# Replacements in an antibody Fv modelled against a SecDF head subdomain

The target was the SecDF P1 head subdomain domain-containing protein from Rhodoplanes.

Target sequence: MRLVVLLAAGTSAAVAEPIWLEVSQAIYGTDQRSGQAVVNFILTTAGREVFARFTAENVGRRIDIRVDGRTMLRPVVREAVNGGVGQIPVATVDEGRVLARRLGAEGARLEVEAAE

Starting Fv, with each chain numbered sequentially: VH: QVQLVQSGAEVKKPGSSVKVSCKASGGSFRTKVISWVRQAPGQGLEWMGWIISILGKTNYAQKFQGRVIITADESSNTAYMELNSLKSEDTAVYYCAKLYNTFIKPPKPTEDDLSDIWGQGTMVTVSS VL: DIVLTQTPLSLPVSLGDQASISCRSSQSLVDPFGDNHLHWYLQKPGQSPKLLIYKASDRASGVPDRFSGSGSGTDFTLKISRVEAEDLGVYFCSQDYQVGRFTFGAGTKLELK

In silico complex, binder last:
Amino acid sequence: MRLVVLLAAGTSAAVAEPIWLEVSQAIYGTDQRSGQAVVNFILTTAGREVFARFTAENVGRRIDIRVDGRTMLRPVVREAVNGGVGQIPVATVDEGRVLARRLGAEGARLEVEAAE
Amino acid sequence: QVQLVQSGAEVKKPGSSVKVSCKASGGSFRTKVISWVRQAPGQGLEWMGWIISILGKTNYAQKFQGRVIITADESSNTAYMELNSLKSEDTAVYYCAKLYNTFIKPPKPTEDDLSDIWGQGTMVTVSS
Amino acid sequence: DIVLTQTPLSLPVSLGDQASISCRSSQSLVDPFGDNHLHWYLQKPGQSPKLLIYKASDRASGVPDRFSGSGSGTDFTLKISRVEAEDLGVYFCSQDYQVGRFTFGAGTKLELK
């Protein structure tokens, strides 16, 4: 038995494979400062822990955020994200409605991966 | 099942402030949209603003922008609404509520997601 | 902001009557999926409001089927097929199509003649 079997995933996640983030809720809206249409996502406890580790391991690096395999944005991680929340800009409020409904649908894949 | 219990009635002088509390029991409000809605005597409902505690986000109705502050304390599961520079027309019952909304999308909605929850209301009387 | 106009503002009825309440929105409330972001609340005397109908036509839990909602876009109707004493109170339509803002209609008071 290895406690390492599950934990070895942390090292491979930093290198190549996309990491699935389990979504608790998605919320469409606008960013108050810019007026930009956005979708806020809230992760489950499990998703929060995964995202916190991923962002801590990738501070200073560009990451790829995908929904169902499609890249939504490629931000640079400035610091670890421990709150289990994030934001995806979209072009319009209607596109935000569509994306939030998708993220709230069973089987939707919110994924992150180190980019290079 | 979640319940919202508000602080008691208050009598205030014009120019002062009031802070009404709204404590959730039977579940957490941190991922919910908690609104404040007021109703002047014999009048309709007026939405004042909301907070989503986990996002650290608030939104205020334009009429109350600059006078209302909505906050939350997750450790006590309590939301607060503070209204400043009170006038006699601010005399109303103030409700906290989780209103039905269509902009939060959980992957697996529950009965709570399809329902509303209202506090009992807090009468605030502003008189000179 | 989106304005909701309710008519009538007062609706006197006898028990057993059919009642009909209108809500008109200043803007369409239908989203890209065909859902209408118009909801109905009932406030009985001395009580907090309570959700009655959501998304124009869906009854909230425990709401009797004598309540029905209809309409799409800008024009919505709440009907009560046979008014009972517990149905008396003030009915409000509400919208949350405009993200970040809720609006209420002025209310329709359903009361005995």

All structures and changes in binding described here were computed, not measured.

## Heavy T31P/I52V/N59L/F103I

For heavy T31P/I52V/N59L/F103I, binding was expected to be far weaker than for the starting design, which remained the template (the best design so far). In CDR-H3, heavy F103 had packed against target I27 and Y28 and formed a backbone hydrogen bond with Y28; isoleucine kept only the I27 contact. Proline at heavy 31 lost a backbone hydrogen bond to target Q25. New heavy-chain contacts with target Q32 apparently did not compensate.

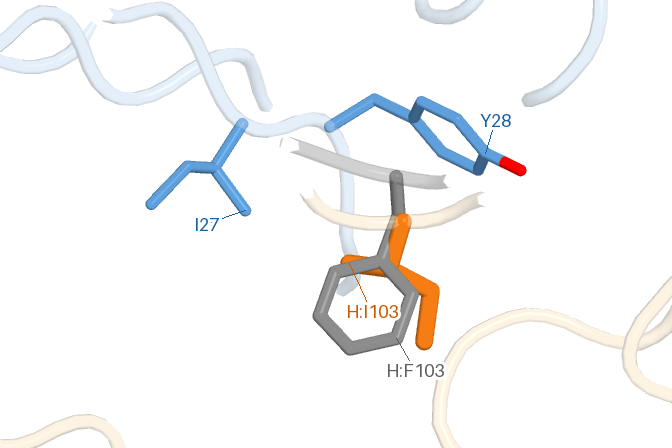
Heavy F103I beside target I27 and Y28, with the old side chain gray, the new one orange and target residues blue. Each close-up shows one of several predicted models, with close polar atoms joined by dashes; the text follows the consensus of the predictions, so the two can differ.

## Heavy N59Y/F103V

Heavy N59Y/F103V was classified as affinity-reducing in the prediction. Tyrosine in CDR-H2 settled against target Q32, which asparagine had only grazed. Valine, however, lost both the packing and the backbone bond to target Y28, as isoleucine had. Small, β-branched side chains thus seemed poorly suited to holding heavy 103 against this target strand.

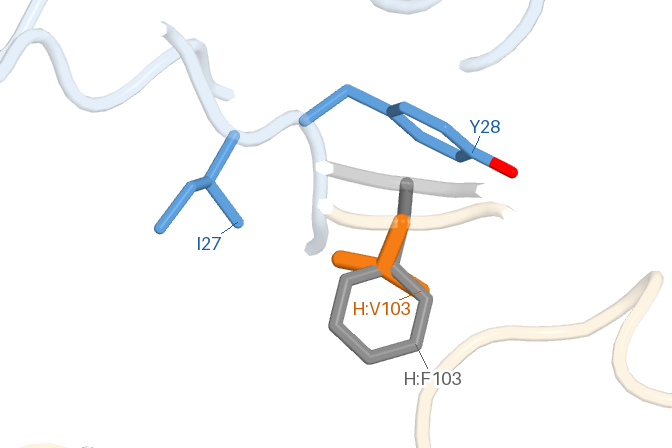
Heavy F103V beside target I27 and Y28.

## Heavy T102R and light Y97I

Heavy T102R with light Y97I was predicted to weaken binding greatly. Arginine, like threonine, hardly reached target Y28, while isoleucine in CDR-L3 preserved the tyrosine's packing and backbone hydrogen bond with target R97. Elsewhere, heavy T31 lost its bond to target Q25, but the local contacts did not explain so large a decline.

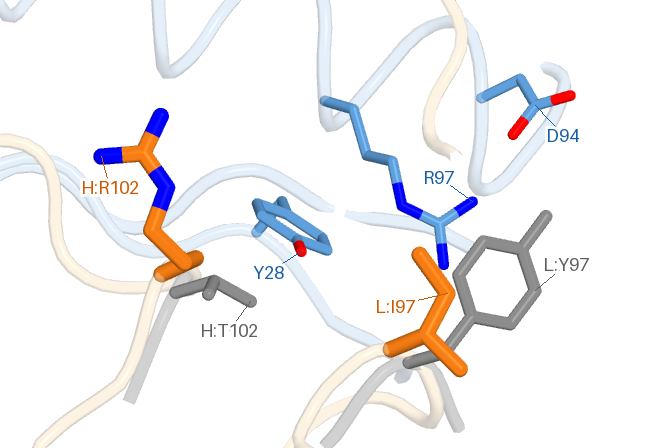
Light Y97I and heavy T102R with target Y28, D94 and R97.

## Heavy T31G/F103P and light P32F/F33I

Between heavy T31G/F103P with light P32F/F33I and the template, the predicted advantage lay heavily with the template. The mutant could not be docked reliably. Proline lacks an amide hydrogen and could have disrupted backbone pairing with target Y28. The CDR-L1 replacements also altered residues that had rested on target helix positions D94, V98 and R101, so no single cause could be assigned.

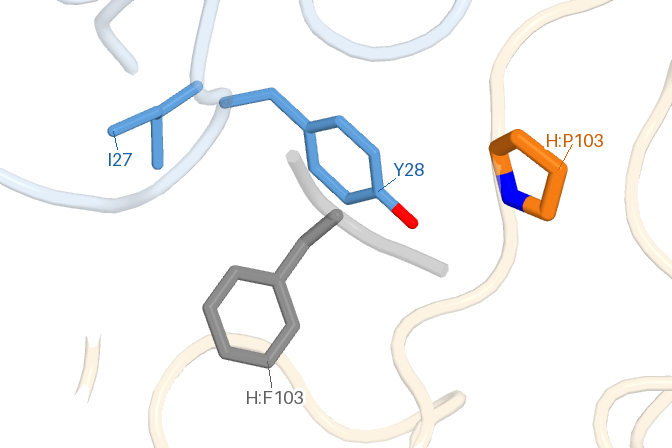
Heavy F103P, overlaid on the earlier design's pose, with target I27 and Y28.

## Heavy T31K/P106R

The predicted effect of heavy T31K/P106R on affinity was beneficial, and this mutant became the template. Lysine in CDR-H1 retained the backbone bond to target Q25 and added a hydrogen bond to target S24. Arginine packed against and hydrogen-bonded to target Q25, which proline had scarcely met. Long hydrogen-bond donors plausibly suited this polar end of the strand, although heavy P107 lost its packing on target S24.

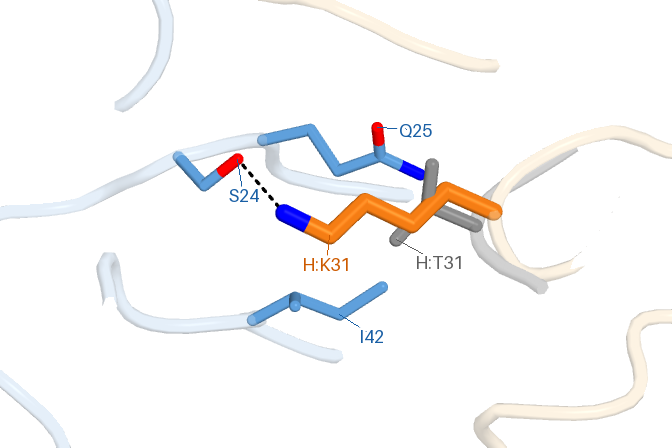
Heavy T31K with target S24, Q25 and I42.

## Heavy F103T/I104V/R106S and light D35S

Heavy F103T/I104V/R106S with light D35S was expected to bind far more weakly than the template, and no dependable pose emerged. The replacements shortened CDR-H3 side chains lying along target Q25, I27 and Y28. They also removed the charge through which light D35 had formed a salt bridge with target R101. Any of these losses could have contributed.

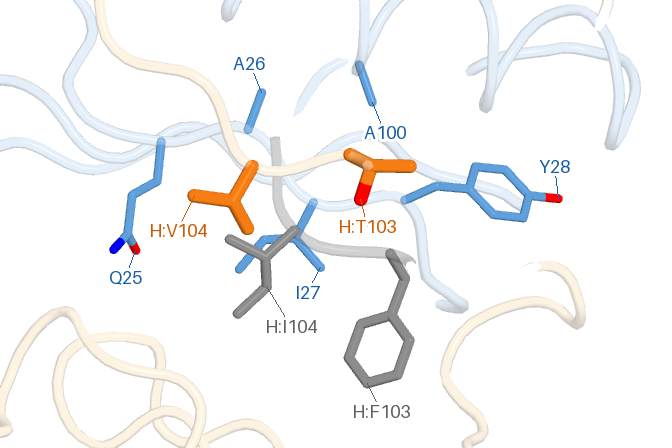
Heavy I104V and F103T with target Q25, A26, I27, Y28 and A100.

## Light P32D/Q98D

The prediction classed light P32D/Q98D as affinity-reducing. Light P32 had packed against target D94, and aspartate put a second negative charge there, making repulsion the likely cause. Light 98 made no stable target contact before or after replacement, and new packing of light D31 on target R97 was evidently insufficient.

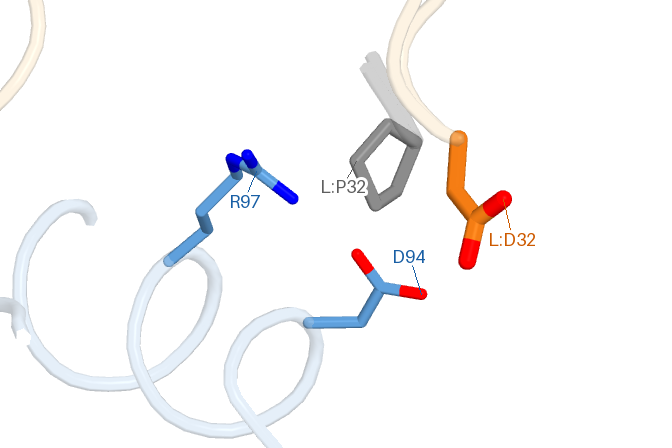
Light P32D with target D94 and R97.

## Heavy L55F and light Y97D

In the computational screen, heavy L55F with light Y97D weakened binding sharply and left the pose uncertain. Leucine in CDR-H2 had fitted against target N40, I42 and V85, where a rigid ring may have been too bulky. Aspartate might have complemented the charge of target R97, but it gave up the tyrosine's broad packing surface.

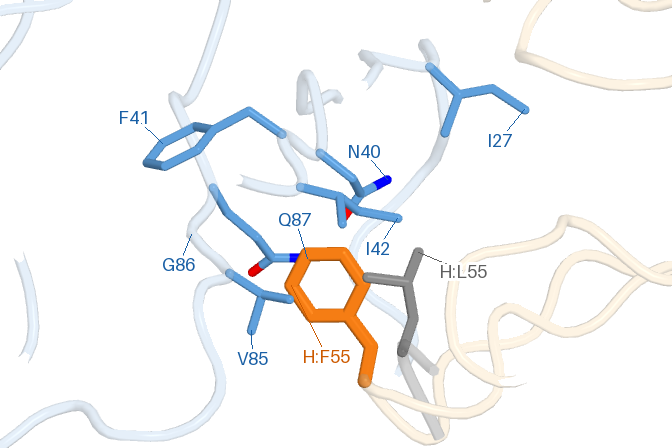
Heavy L55F with target I27, N40, F41, I42, V85, G86 and Q87.

## Light D31N/Y97F

Against light D31N/Y97F, the template held a large predicted advantage. These conservative replacements removed a negative charge at the fringe of target R97 and the hydroxyl of the ring packed against it, and no reliable pose was found. The template's contacts did not explain this sensitivity, since the tyrosine's hydrogen bond had involved backbone.

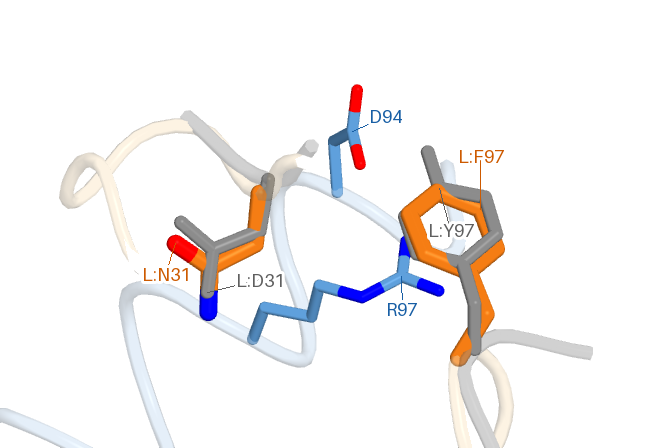
Light Y97F and D31N, overlaid on the earlier design's pose, with target D94 and R97.

## Heavy K57L/I104V/K105I/P107K

Heavy K57L/I104V/K105I/P107K had a favorable computed effect on affinity and became the template. Heavy K107 gained a backbone bond with target S24, probably because lysine supplies the amide hydrogen that proline lacks. Heavy I105 kept the backbone bond with target A26 and the packing on A100, while removing a positive charge near target R101. Heavy V104 still touched target I27, and heavy L57 stayed peripheral.

Elsewhere, heavy L55 reached target I27, and heavy N59 and Y60 hydrogen-bonded to target Q32, although heavy K31 lost its bond to target S24. The gain belonged to the set as a whole.

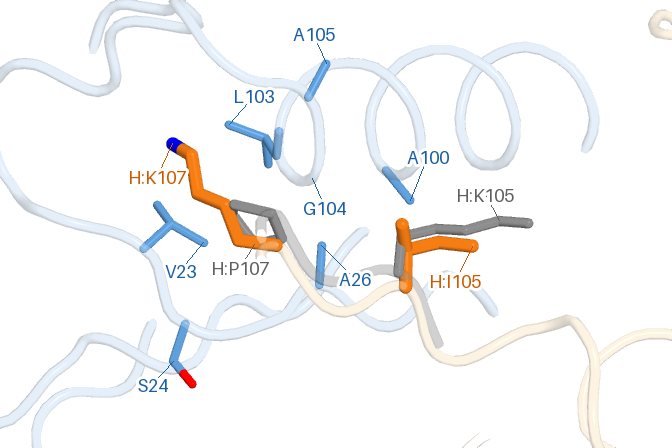
Heavy K105I and P107K with target V23, S24, A26, A100, L103, G104 and A105.

## Heavy R106K and light V99S

For heavy R106K with light V99S, stronger binding was expected, and both replacements entered the template. Lysine packed against target Q25 as arginine had. Serine in CDR-L3 traded valine's packing on target Y28, G29 and V93 for a hydrogen bond to target T30. That polar pairing was the more visible change, though its effect was not isolated.

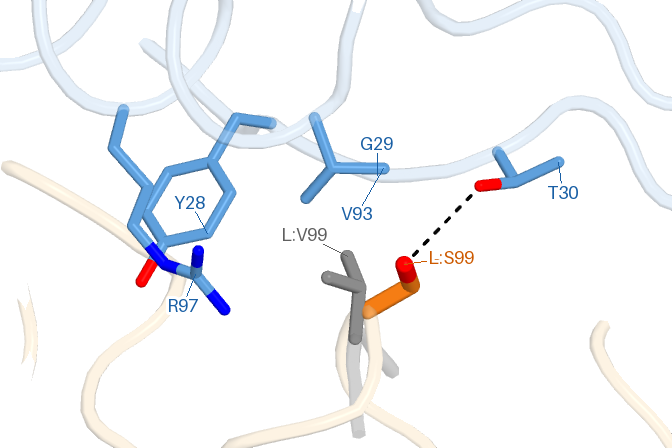
Light V99S with target Y28, G29, T30, V93 and R97.

## Heavy N59Y/V104L/I105W and light P32V

Heavy N59Y/V104L/I105W with light P32V fell into the predicted affinity-reducing class. The larger CDR-H3 residues reached the same partners as before, but heavy K107 lost its backbone bond with target S24, suggesting that bulk displaced the loop. Heavy L55 left target I27, and light V32 only brushed target D94 and V98. Heavy Y59 gained a hydrogen bond to target T30 but gave up the one to Q32.

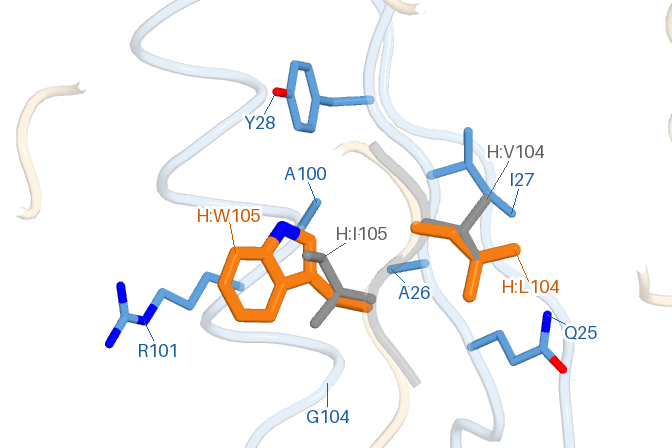
Heavy I105W and V104L with target Q25, A26, I27, Y28, A100, R101 and G104.

## Heavy K31M/F103N and light S99V/R101S

Heavy K31M/F103N with light S99V/R101S was predicted to weaken binding. Heavy N103 preserved the contacts with target Y28 and hydrogen-bonded to target R97, but lost target I27, as did heavy I52 and L55. Light V99 forfeited the bond to target T30, and heavy T102 lost a backbone bond to target Y28. Heavy M31 kept lysine's contacts, and light 101 had been marginal. Reduced burial of target I27 was one plausible cause.

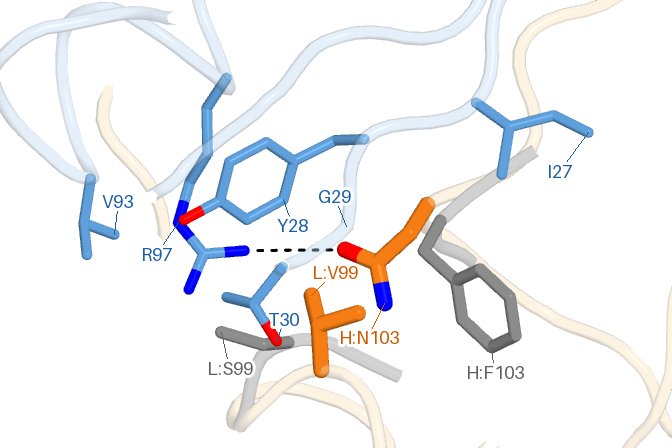
Heavy F103N and light S99V with target I27, Y28, G29, T30, V93 and R97.

## Heavy F103Y and light D35Y

In the modelled comparison with heavy F103Y and light D35Y, the template again had the advantage. Heavy Y103 maintained the backbone bond and packing with target Y28, but both it and heavy L55 lost target I27. Light Y35 merely packed against target R101, where aspartate had formed a salt bridge. Either loss could have accounted for the result.

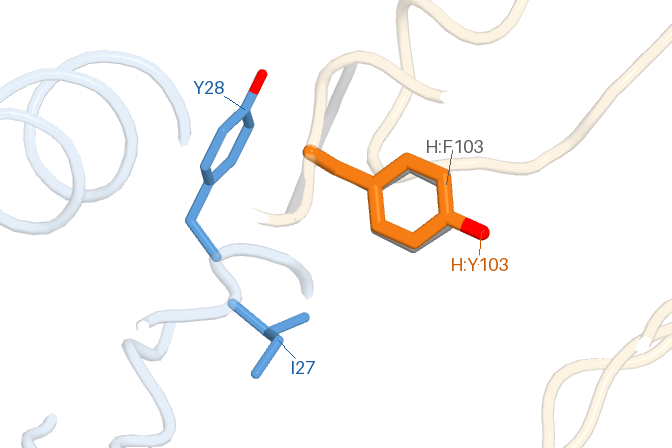
Heavy F103Y beside target I27 and Y28.

## The resulting design

The best design carried heavy T31K/K57L/I104V/K105I/P106K/P107K and light V99S. Its interface was modelled with confidence, and it was predicted to bind far more strongly than the starting Fv.

Its sequence: VH: QVQLVQSGAEVKKPGSSVKVSCKASGGSFRKKVISWVRQAPGQGLEWMGWIISILGLTNYAQKFQGRVIITADESSNTAYMELNSLKSEDTAVYYCAKLYNTFVIKKKPTEDDLSDIWGQGTMVTVSS VL: DIVLTQTPLSLPVSLGDQASISCRSSQSLVDPFGDNHLHWYLQKPGQSPKLLIYKASDRASGVPDRFSGSGSGTDFTLKISRVEAEDLGVYFCSQDYQSGRFTFGAGTKLELK

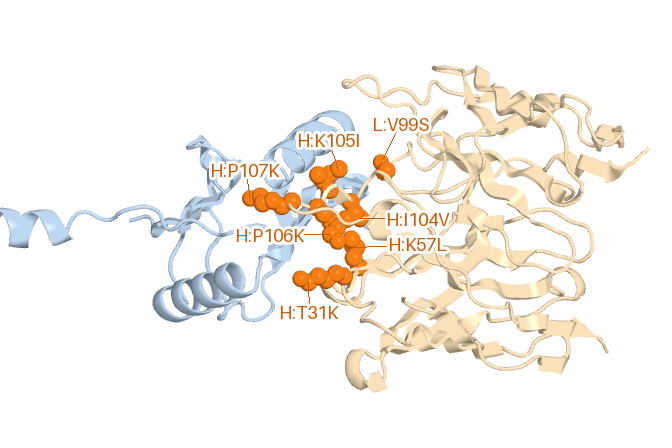
The final complex, with the target pale blue, the binder pale orange and side chains differing from the start as orange spheres.

## What the predictions favored

Because replacements came in groups, these preferences remained inferences. The predictions favored a CDR-H3 paired along the target strand, with backbone bonds from heavy F103, I105 and K107 to target Y28, A26 and S24. Every mutant that replaced heavy F103 fared worse. Moderately sized aliphatic residues suited heavy 104 and 105, and long polar ones suited heavy 31 and 106, near target Q25. Heavy I52, I54 and L55 covered the hydrophobic patch formed by target I27, I42 and V85.

On the target helix, the favored light-chain partners were P32 against D94, the aromatic F33 and Y97 against R97, and the acidic D35 against R101. Small polar residues at light 99 and heavy 59 hydrogen-bonded to target T30 and Q32.

The predictions argued against negative charge beside target D94, proline at heavy 103 or 107, extra bulk at heavy 55, 104 and 105, and replacing light Y97 or D35.